# Shaping a nanobody against ribosomal protein bL17c

The target is bL17c, a protein of the large ribosomal subunit. The nanobody's site lies mostly on its β-strands, with neighboring helices and a loop at the margins.

Target sequence: MRHGNGLRKLNRTSEHRQAMLRNMMNSLITHEAIKTTLPKAKELRRVVEPMITLAKQSTVANRRLAFARLRDQDSVKKLFDELGPRYKTRPGGYTRILKMGFRVGDNAPMAFVELVDRPEPVAAAAVEEKTAS

Starting nanobody: AVQLQASGGGFVQPGGSLRLSCAASGFTSILNGMGWFRQAPGKEREFVSYIRLRSGSTYYEDSVKGRFTISRDNSKNTVYLQMNSLRAEDTATYYCAAITDYPGIDVVRIYWGQGTQVTVSS

A model of the two together, with the target as the first chain:
């Protein structure tokens, strides 16, 4: 009977989906823009925006909760040290989803996900900051 | 420094045409593509058109298909948006975007130009 194998596939599919979402959250936190399918972009927004809201208050409890979800110390560090302060006064909407056509082969709808109000890459941003009036 | 120079916006009557251009310079990474997005007051920024620079593949939002044409000049890292049969609902600030890929991973960098105003009114 397939139900035993189906239940194991369902568990593994859920674990793979959670690992995929965790990896996408870590990538977005680290790089601040990623490409994915449109359905995955919407799912990513749903899970990552609460993480940024959590990071606005840098408490031990909040850092532990973020680590439980992200499982990556570098991502947690950036989330609390950079993203939380960056969006502290923003009530929400920290991400933007940009539709970008369809993937060849399976015709999947593609999207880019970016954090809003991103600074330029560190080297470029640092150079531009020196310009006076 | 990375620069996106957009031009060609303006005022036009319904049924008229405009041609937008956007030149990219200062990129050290390989460009995946370039495209156009637009934003009307009080609305979210929405996709208009995109072209992959290597393949030339083009993509359009449904509401502009058949009226807008994106094209490229790879020798100048420049894309153009020919906008024909313009309607009042096409009124928006049009933003050029350039997108770079990081090889081997699903990471991108999106660069936005300053907007150019397109106004379609009688």
């Amino acid at each position: 009977m397939r139900h035993g194998n189906g239940l194991r596939k369902l568990n593994r599919t859920s674990e793979h989906r959670q690992a995929m979402l965790r990896n996408m959250m870590n990538s977005l936190i680290t790089h601040e823009a990623i490409k994915t399918t449109l359905p995955k972009a919407k799912e990513l927004r749903r899970v990552v925006e609460p993480m940024i809201t959590l990071a606005k208050q840098s408490t031990v409890a909040n850092r532990r909760l973020a680590f439980a979800r992200l499982r990556d110390q570098d991502s947690v560090k950036k989330l609390f040290d950079e993203l939380g302060p960056r969006y502290k006064t923003r009530p929400g909407g920290y991400t933007r989803i940009l539709k970008m056509g369809f993937r060849v082969g399976d015709n999947a709808p593609m999207a880019f996900v970016e954090l809003v109000d991103r600074p330029e890459p560190v080297a470029a941003a640092a150079v531009e900051e020196k310009t006076a009036s | 420094a990375v620069q996106l120079q957009a031009s060609g916006g303006g005022f036009v009557q319904p049924g008229g045409s405009l041609r937008l251009s956007c030149a990219a310079s200062g990129f050290t990474s390989i460009l995946n593509g370039m495209g156009w997005f637009r934003q009307a007051p009080g609305k979210e920024r929405e996709f208009v058109s995109y072209i992959r620079l290597r393949s030339g593949s083009t993509y359009y939002e449904d509401s502009v298909k058949g009226r807008f044409t994106i094209s490229r000049d790879n020798s100048k890292n420049t894309v153009y948006l020919q906008m024909n049969s313009l309607r009042a609902e096409d009124t928006a600030t049009y933003y050029c975007a350039a997108i770079t890929d990081y090889p081997g991973i699903d990471v991108v960098r999106i660069y936005w130009g300053q907007g150019t105003q397109v106004t379609v009114s009688s």

All structures here, and every verdict on whether a mutation strengthens, weakens or maintains binding, are computed rather than measured. Residues are numbered sequentially along each chain, not by an antibody scheme, and belong to the binder unless marked as the target's.

In the starting model, CDR3 runs alongside a target strand, with D106 and V108 forming backbone hydrogen bonds to target K35 and A33. Framework residues F37 and W112, Y50 in CDR2, and I99 and I110 in CDR3 cover a nonpolar patch made of target L98, M100 and F112. Each mutant is built on the best design so far, the incumbent, and compared with it.

## The nonpolar side chains of CDR3

For the binder carrying I99F and V108A, predicted association with the target is disfavored relative to the starting design. I99 normally rests against target M100 and F112, while V108 nestles among target A33, I34, K35 and F112. The mutant cannot be placed reliably, so its contacts are unknown. Phenylalanine may crowd one spot, or alanine may leave a gap at the other, but the pair does not separate these effects.

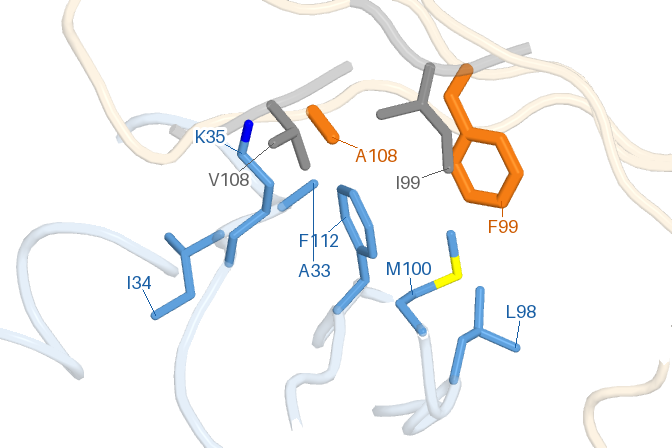
V108A and I99F are shown near target A33, I34, K35, L98, M100 and F112, with old side chains in gray, new ones in orange and target residues in blue. Each close-up shows one of several predicted models, with close polar atoms joined by dashes; a bond that most other predictions lack is treated as absent in the text.

If V107T were made, binding would probably be compromised. V107 leans on H31 in a target helix. Threonine has nearly the same shape but exchanges a methyl group for a hydroxyl, which may be costly to shield from water. No dependable pose emerges to check that idea, and valine stays.

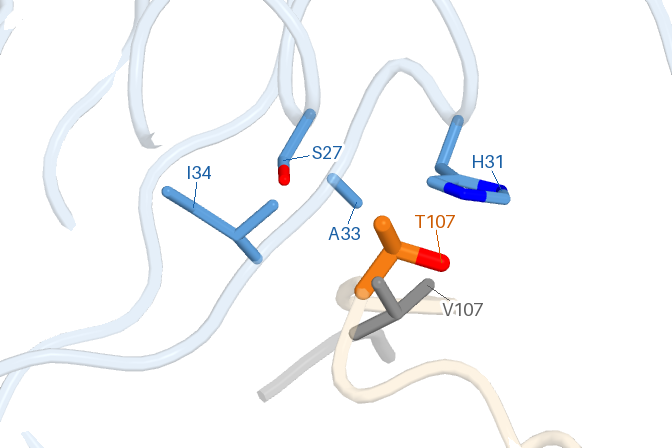
V107T is laid onto the earlier design's pose beside target S27, H31, A33 and I34.

## CDR2 and CDR3 around target M100

If you make Y50W, predicted binding stays about where it is. Tryptophan touches target M100 as tyrosine does, suggesting that either ring suits the flexible methionine. The binder also shifts, and Y59 loses contact with target G101. With no clear gain, the incumbent keeps Y50.

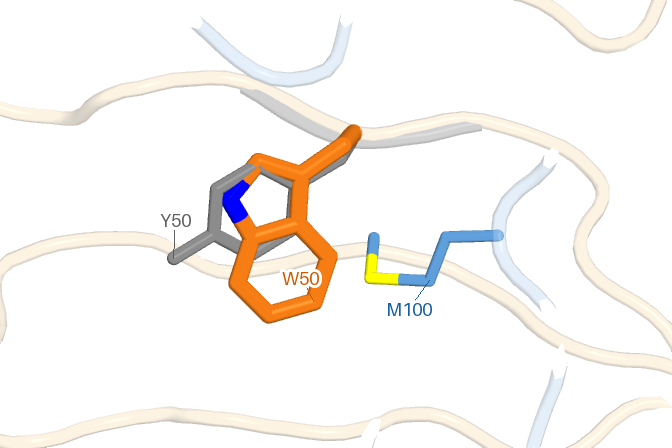
Y50W is shown beside target M100, with the old binder laid onto the new pose.

Here is the call for Y50F with I99L: predicted binding is down. Both original residues meet target M100, and I99 also reaches target F112. The mutations look mild, removing a hydroxyl and moving a branch point, yet they leave no trustworthy model of the complex. Either could be responsible, and neither is kept.

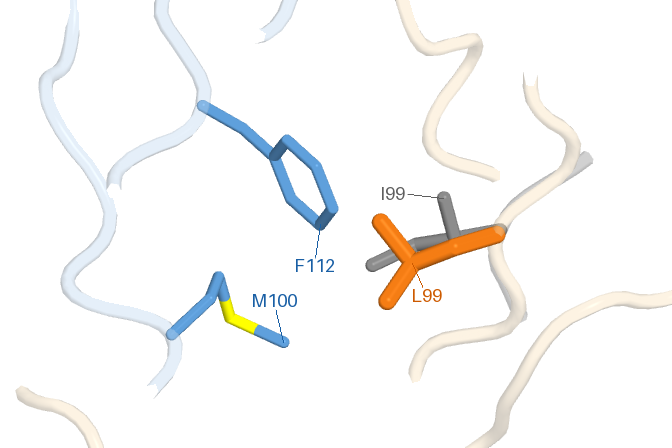
I99L is laid onto the earlier design's pose near target M100 and F112.

## CDR3 along the target's strands

Following I110Q, computed binding is reduced. I110 lies against target F112 and E114, and its backbone hydrogen-bonds to target R118. Glutamine could in principle keep a backbone bond, so the likelier problem is a polar amide replacing hydrocarbon next to the aromatic ring. The mutant's placement is too uncertain to confirm this.

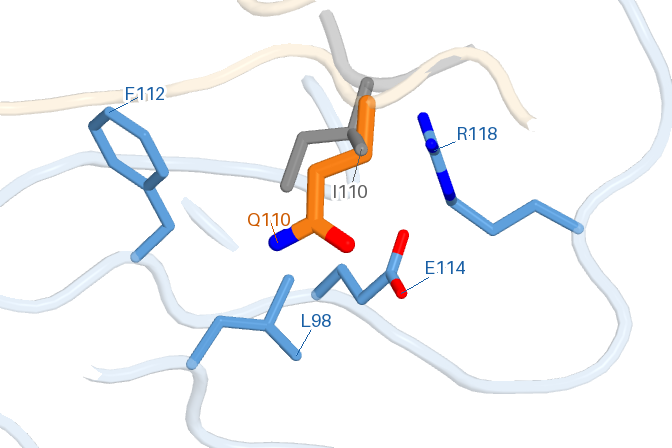
I110Q is laid onto the earlier design's pose among target L98, F112, E114 and R118.

With I99F and D106N together, the modelled association is less favorable than the incumbent's. Phenylalanine again enlarges the residue facing target M100 and F112, while asparagine removes a negative charge beside target K35. No reliable pose results. Both mutants containing I99F fare worse, which casts suspicion on it without isolating it.

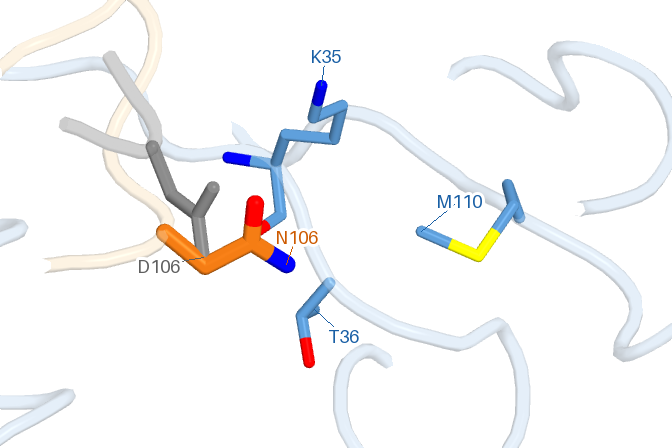
D106N is shown with target K35, T36 and M110.

If D106F were made alone, binding would probably suffer. Besides sharing a backbone hydrogen bond with target K35, D106 sits snugly against that residue. A small acid plausibly suits the lysine's surroundings better than a bulky, uncharged ring, although the mutant has no settled pose to inspect. The starting design remains the incumbent.

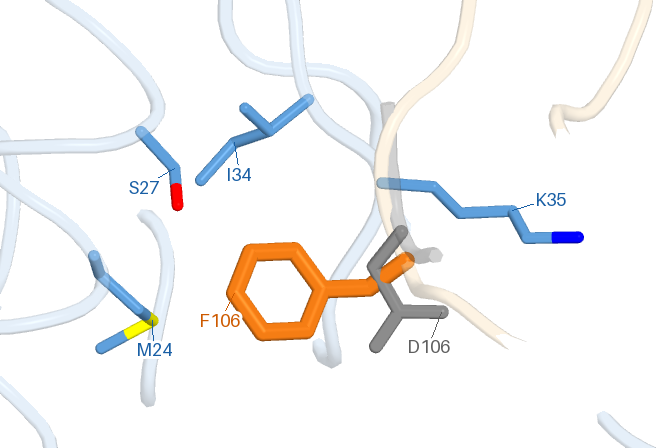
D106F is shown with target M24, S27, I34 and K35.

## The CDR loops and their charged neighbors

Make S57T and D101E together, and predicted binding goes up. Position 57 in CDR2 has no lasting target contact as either serine or threonine. In CDR3, E101 preserves the salt bridge that D101 makes with target K35, while the pose shifts and Y59 leaves target G101. Glutamate's extra methylene may let the charges meet more comfortably, but neither mutation is tested alone. Both enter the new incumbent.

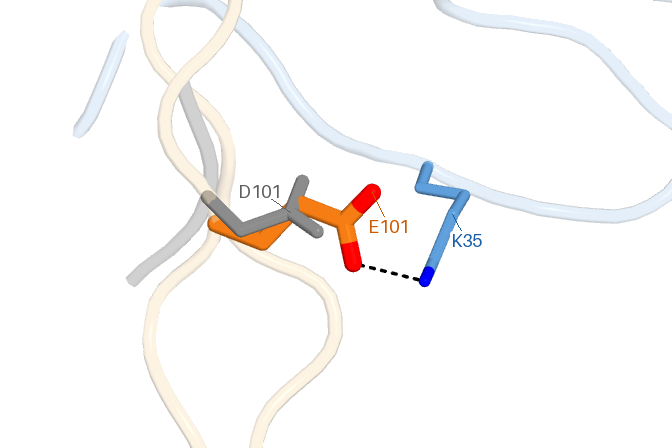
D101E is shown with target K35.

The call for G33I is that predicted binding is up by a wide margin. Neither glycine nor isoleucine at this CDR1 position touches the target consistently, so direct contact does not explain the gain. The binder repositions, and I110 regains the backbone hydrogen bond to target R118 seen in the starting model. A branched side chain in place of flexible glycine may stiffen the loop or support its neighbors. G33I is carried forward.

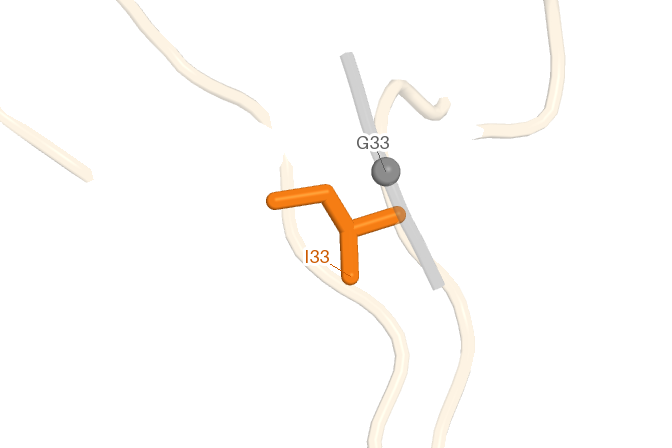
G33I is shown with no target residue close enough to be drawn.

Following R109D, predicted binding is reduced. R109 in CDR3 sits near target R118, so reversing its charge might seem to turn repulsion into attraction. Aspartate does remove the like-charge pairing, but it forms no stable target contact of its own. The contacts leave the loss unexplained, and R109 stays.

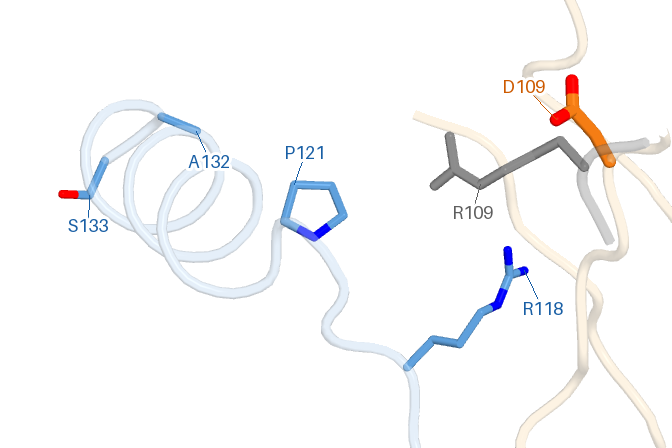
R109D is shown with target R118, P121, A132 and S133.

## CDR3 in the vicinity of target F112

For the binder carrying I99W, predicted association is strongly disfavored relative to the incumbent. In that design I99 contacts target F112, whereas the tryptophan mutant finds no convincing placement. The indole may simply be too large. Since the mutants containing phenylalanine or leucine here also lose ground, isoleucine's particular shape may matter as well as its size.

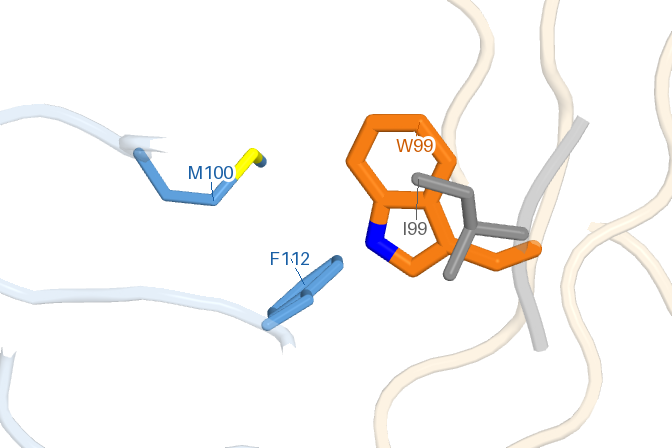
I99W is laid onto the earlier design's pose near target M100 and F112.

If T100Y were made, binding would probably be improved. Although it is next to I99 in the chain, position 100 holds no persistent contact with the target before or after the mutation. The ring might help organize CDR3, but the interface offers no direct explanation. T100Y joins G33I, S57T and D101E in the incumbent.

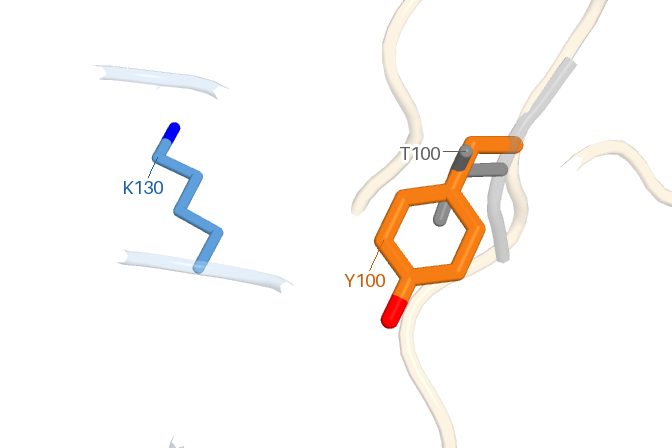
T100Y is shown with target K130.

If you make V108Y, predicted binding drops sharply. Tyrosine retains valine's backbone hydrogen bond to target A33 and its contacts with target K35 and F112, but loses the close fit against target A33 and I34. The pose shifts, and both I110 and W112 lose their packing against target E114. The large ring appears to lever the binder out of a seat that suits valine, and it is not kept.

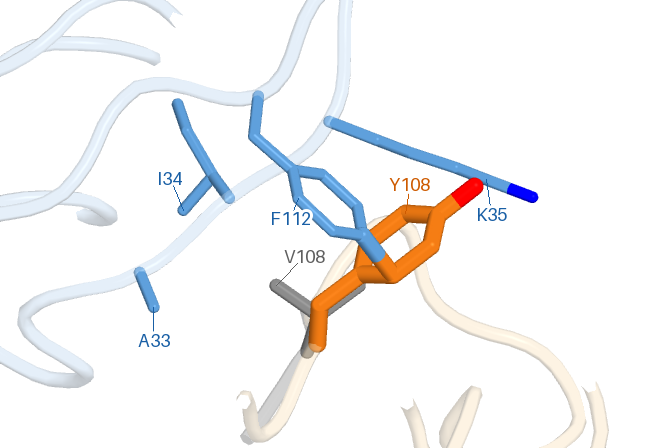
V108Y is shown among target A33, I34, K35 and F112.

## Contacts with target M100, H31 and E114

For Y50N, the call is that computed binding is down. In the incumbent, Y50 both lies against target M100 and hydrogen-bonds to its backbone. Asparagine keeps only the hydrogen bond. Elsewhere, R52 approaches the similarly charged target K35, and W112 no longer rests on target E114. Together with the neutral result for tryptophan on the starting design, this suggests that a broad aromatic surface is useful at position 50.

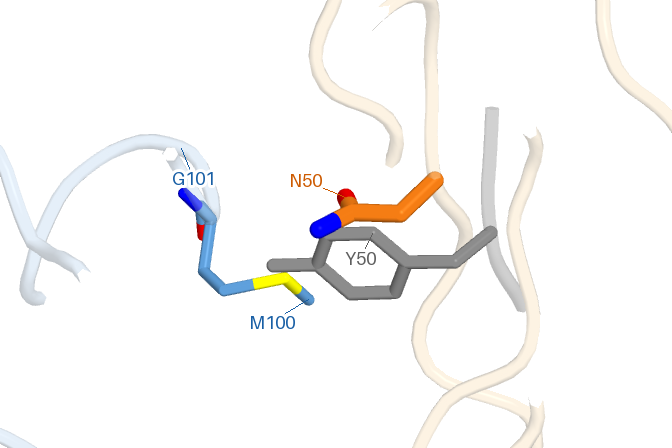
Y50N is shown with target M100 and G101.

Following V107H, predicted binding is greatly reduced. Histidine maintains valine's contact with target H31 and adds a hydrogen bond to it. Y59 now meets target G101, I110 meets target A33, and D106 hydrogen-bonds to target S27 while giving up its packing against target K35. These gains do not account for so poor a result. Because threonine also does worse here, a reasonable inference is that burying a polar group at 107 costs more than a new hydrogen bond repays.

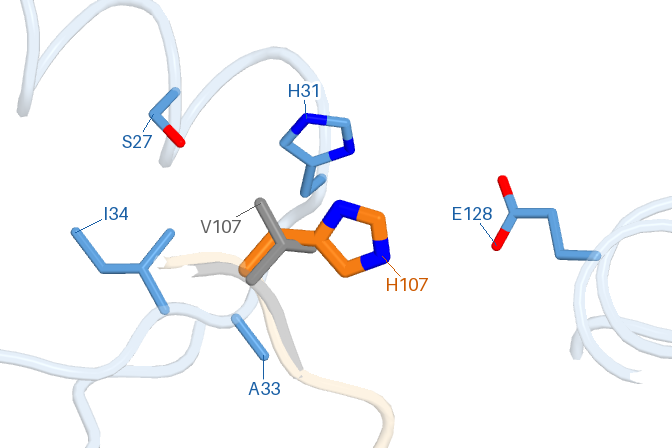
V107H is shown with target S27, H31, A33, I34 and E128.

For the binder carrying I110Y, modelled association is far less favorable than the incumbent's. Tyrosine keeps isoleucine's contacts with target F112 and E114 and extends to target A33 and L98. However, the binder moves and its framework loses ground: E44 drops a salt bridge with target R45, binder R45 stops packing against target R96, and W112 loses its fit against target E114. The extra local contact seems to come at the expense of the wider interface, so I110 stays.

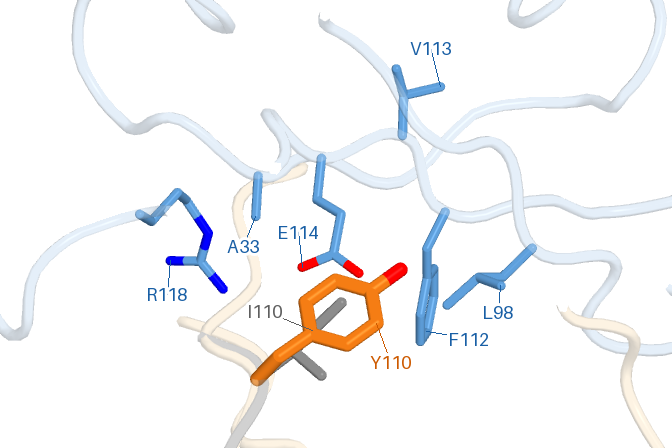
I110Y is shown among target A33, L98, F112, V113, E114 and R118.

## The interface as a whole

The best design carries G33I, S57T, T100Y and D101E. It is predicted to bind far better than the starting nanobody, and its interface is modelled with confidence.

Final nanobody: AVQLQASGGGFVQPGGSLRLSCAASGFTSILNIMGWFRQAPGKEREFVSYIRLRSGTTYYEDSVKGRFTISRDNSKNTVYLQMNSLRAEDTATYYCAAIYEYPGIDVVRIYWGQGTQVTVSS

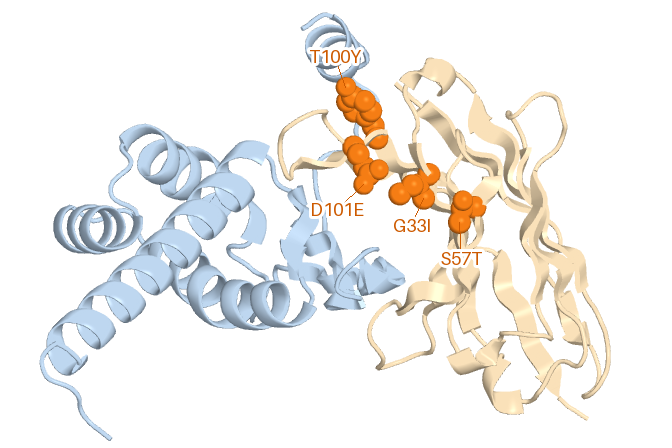
The final complex is shown with the target in pale blue, the binder in pale orange and the side chains that differ from the start as orange spheres.

Against this target, the predictions favor a CDR3 that pairs its backbone with target A33 and K35 and presents compact, branched, nonpolar side chains. That means isoleucine at 99 and 110 and valine at 108 around target F112, with valine at 107 against target H31. Near target K35 they favor acids: aspartate at 106, and a salt-bridging glutamate at 101, whose benefit is seen only alongside S57T.

Aromatic residues carry much of the remaining interface. F37 covers target L98 and M100, F47 meets target K99, W112 engages target L98 and E114, and position 50 appears to need a ring such as tyrosine or tryptophan against target M100. Framework E44 adds a salt bridge to target R45. The predictions also favor I33 and Y100, which make no steady target contact, so positions outside the contact surface deserve attention.

What the predictions discourage is large rings at 99, 106, 108 and 110, polar replacements at 107 and 110, a small polar residue at 50, and aspartate at 109. An added hydrogen bond or a relieved charge clash is not enough to improve predicted binding, so judge each mutation by the fit of the whole binder.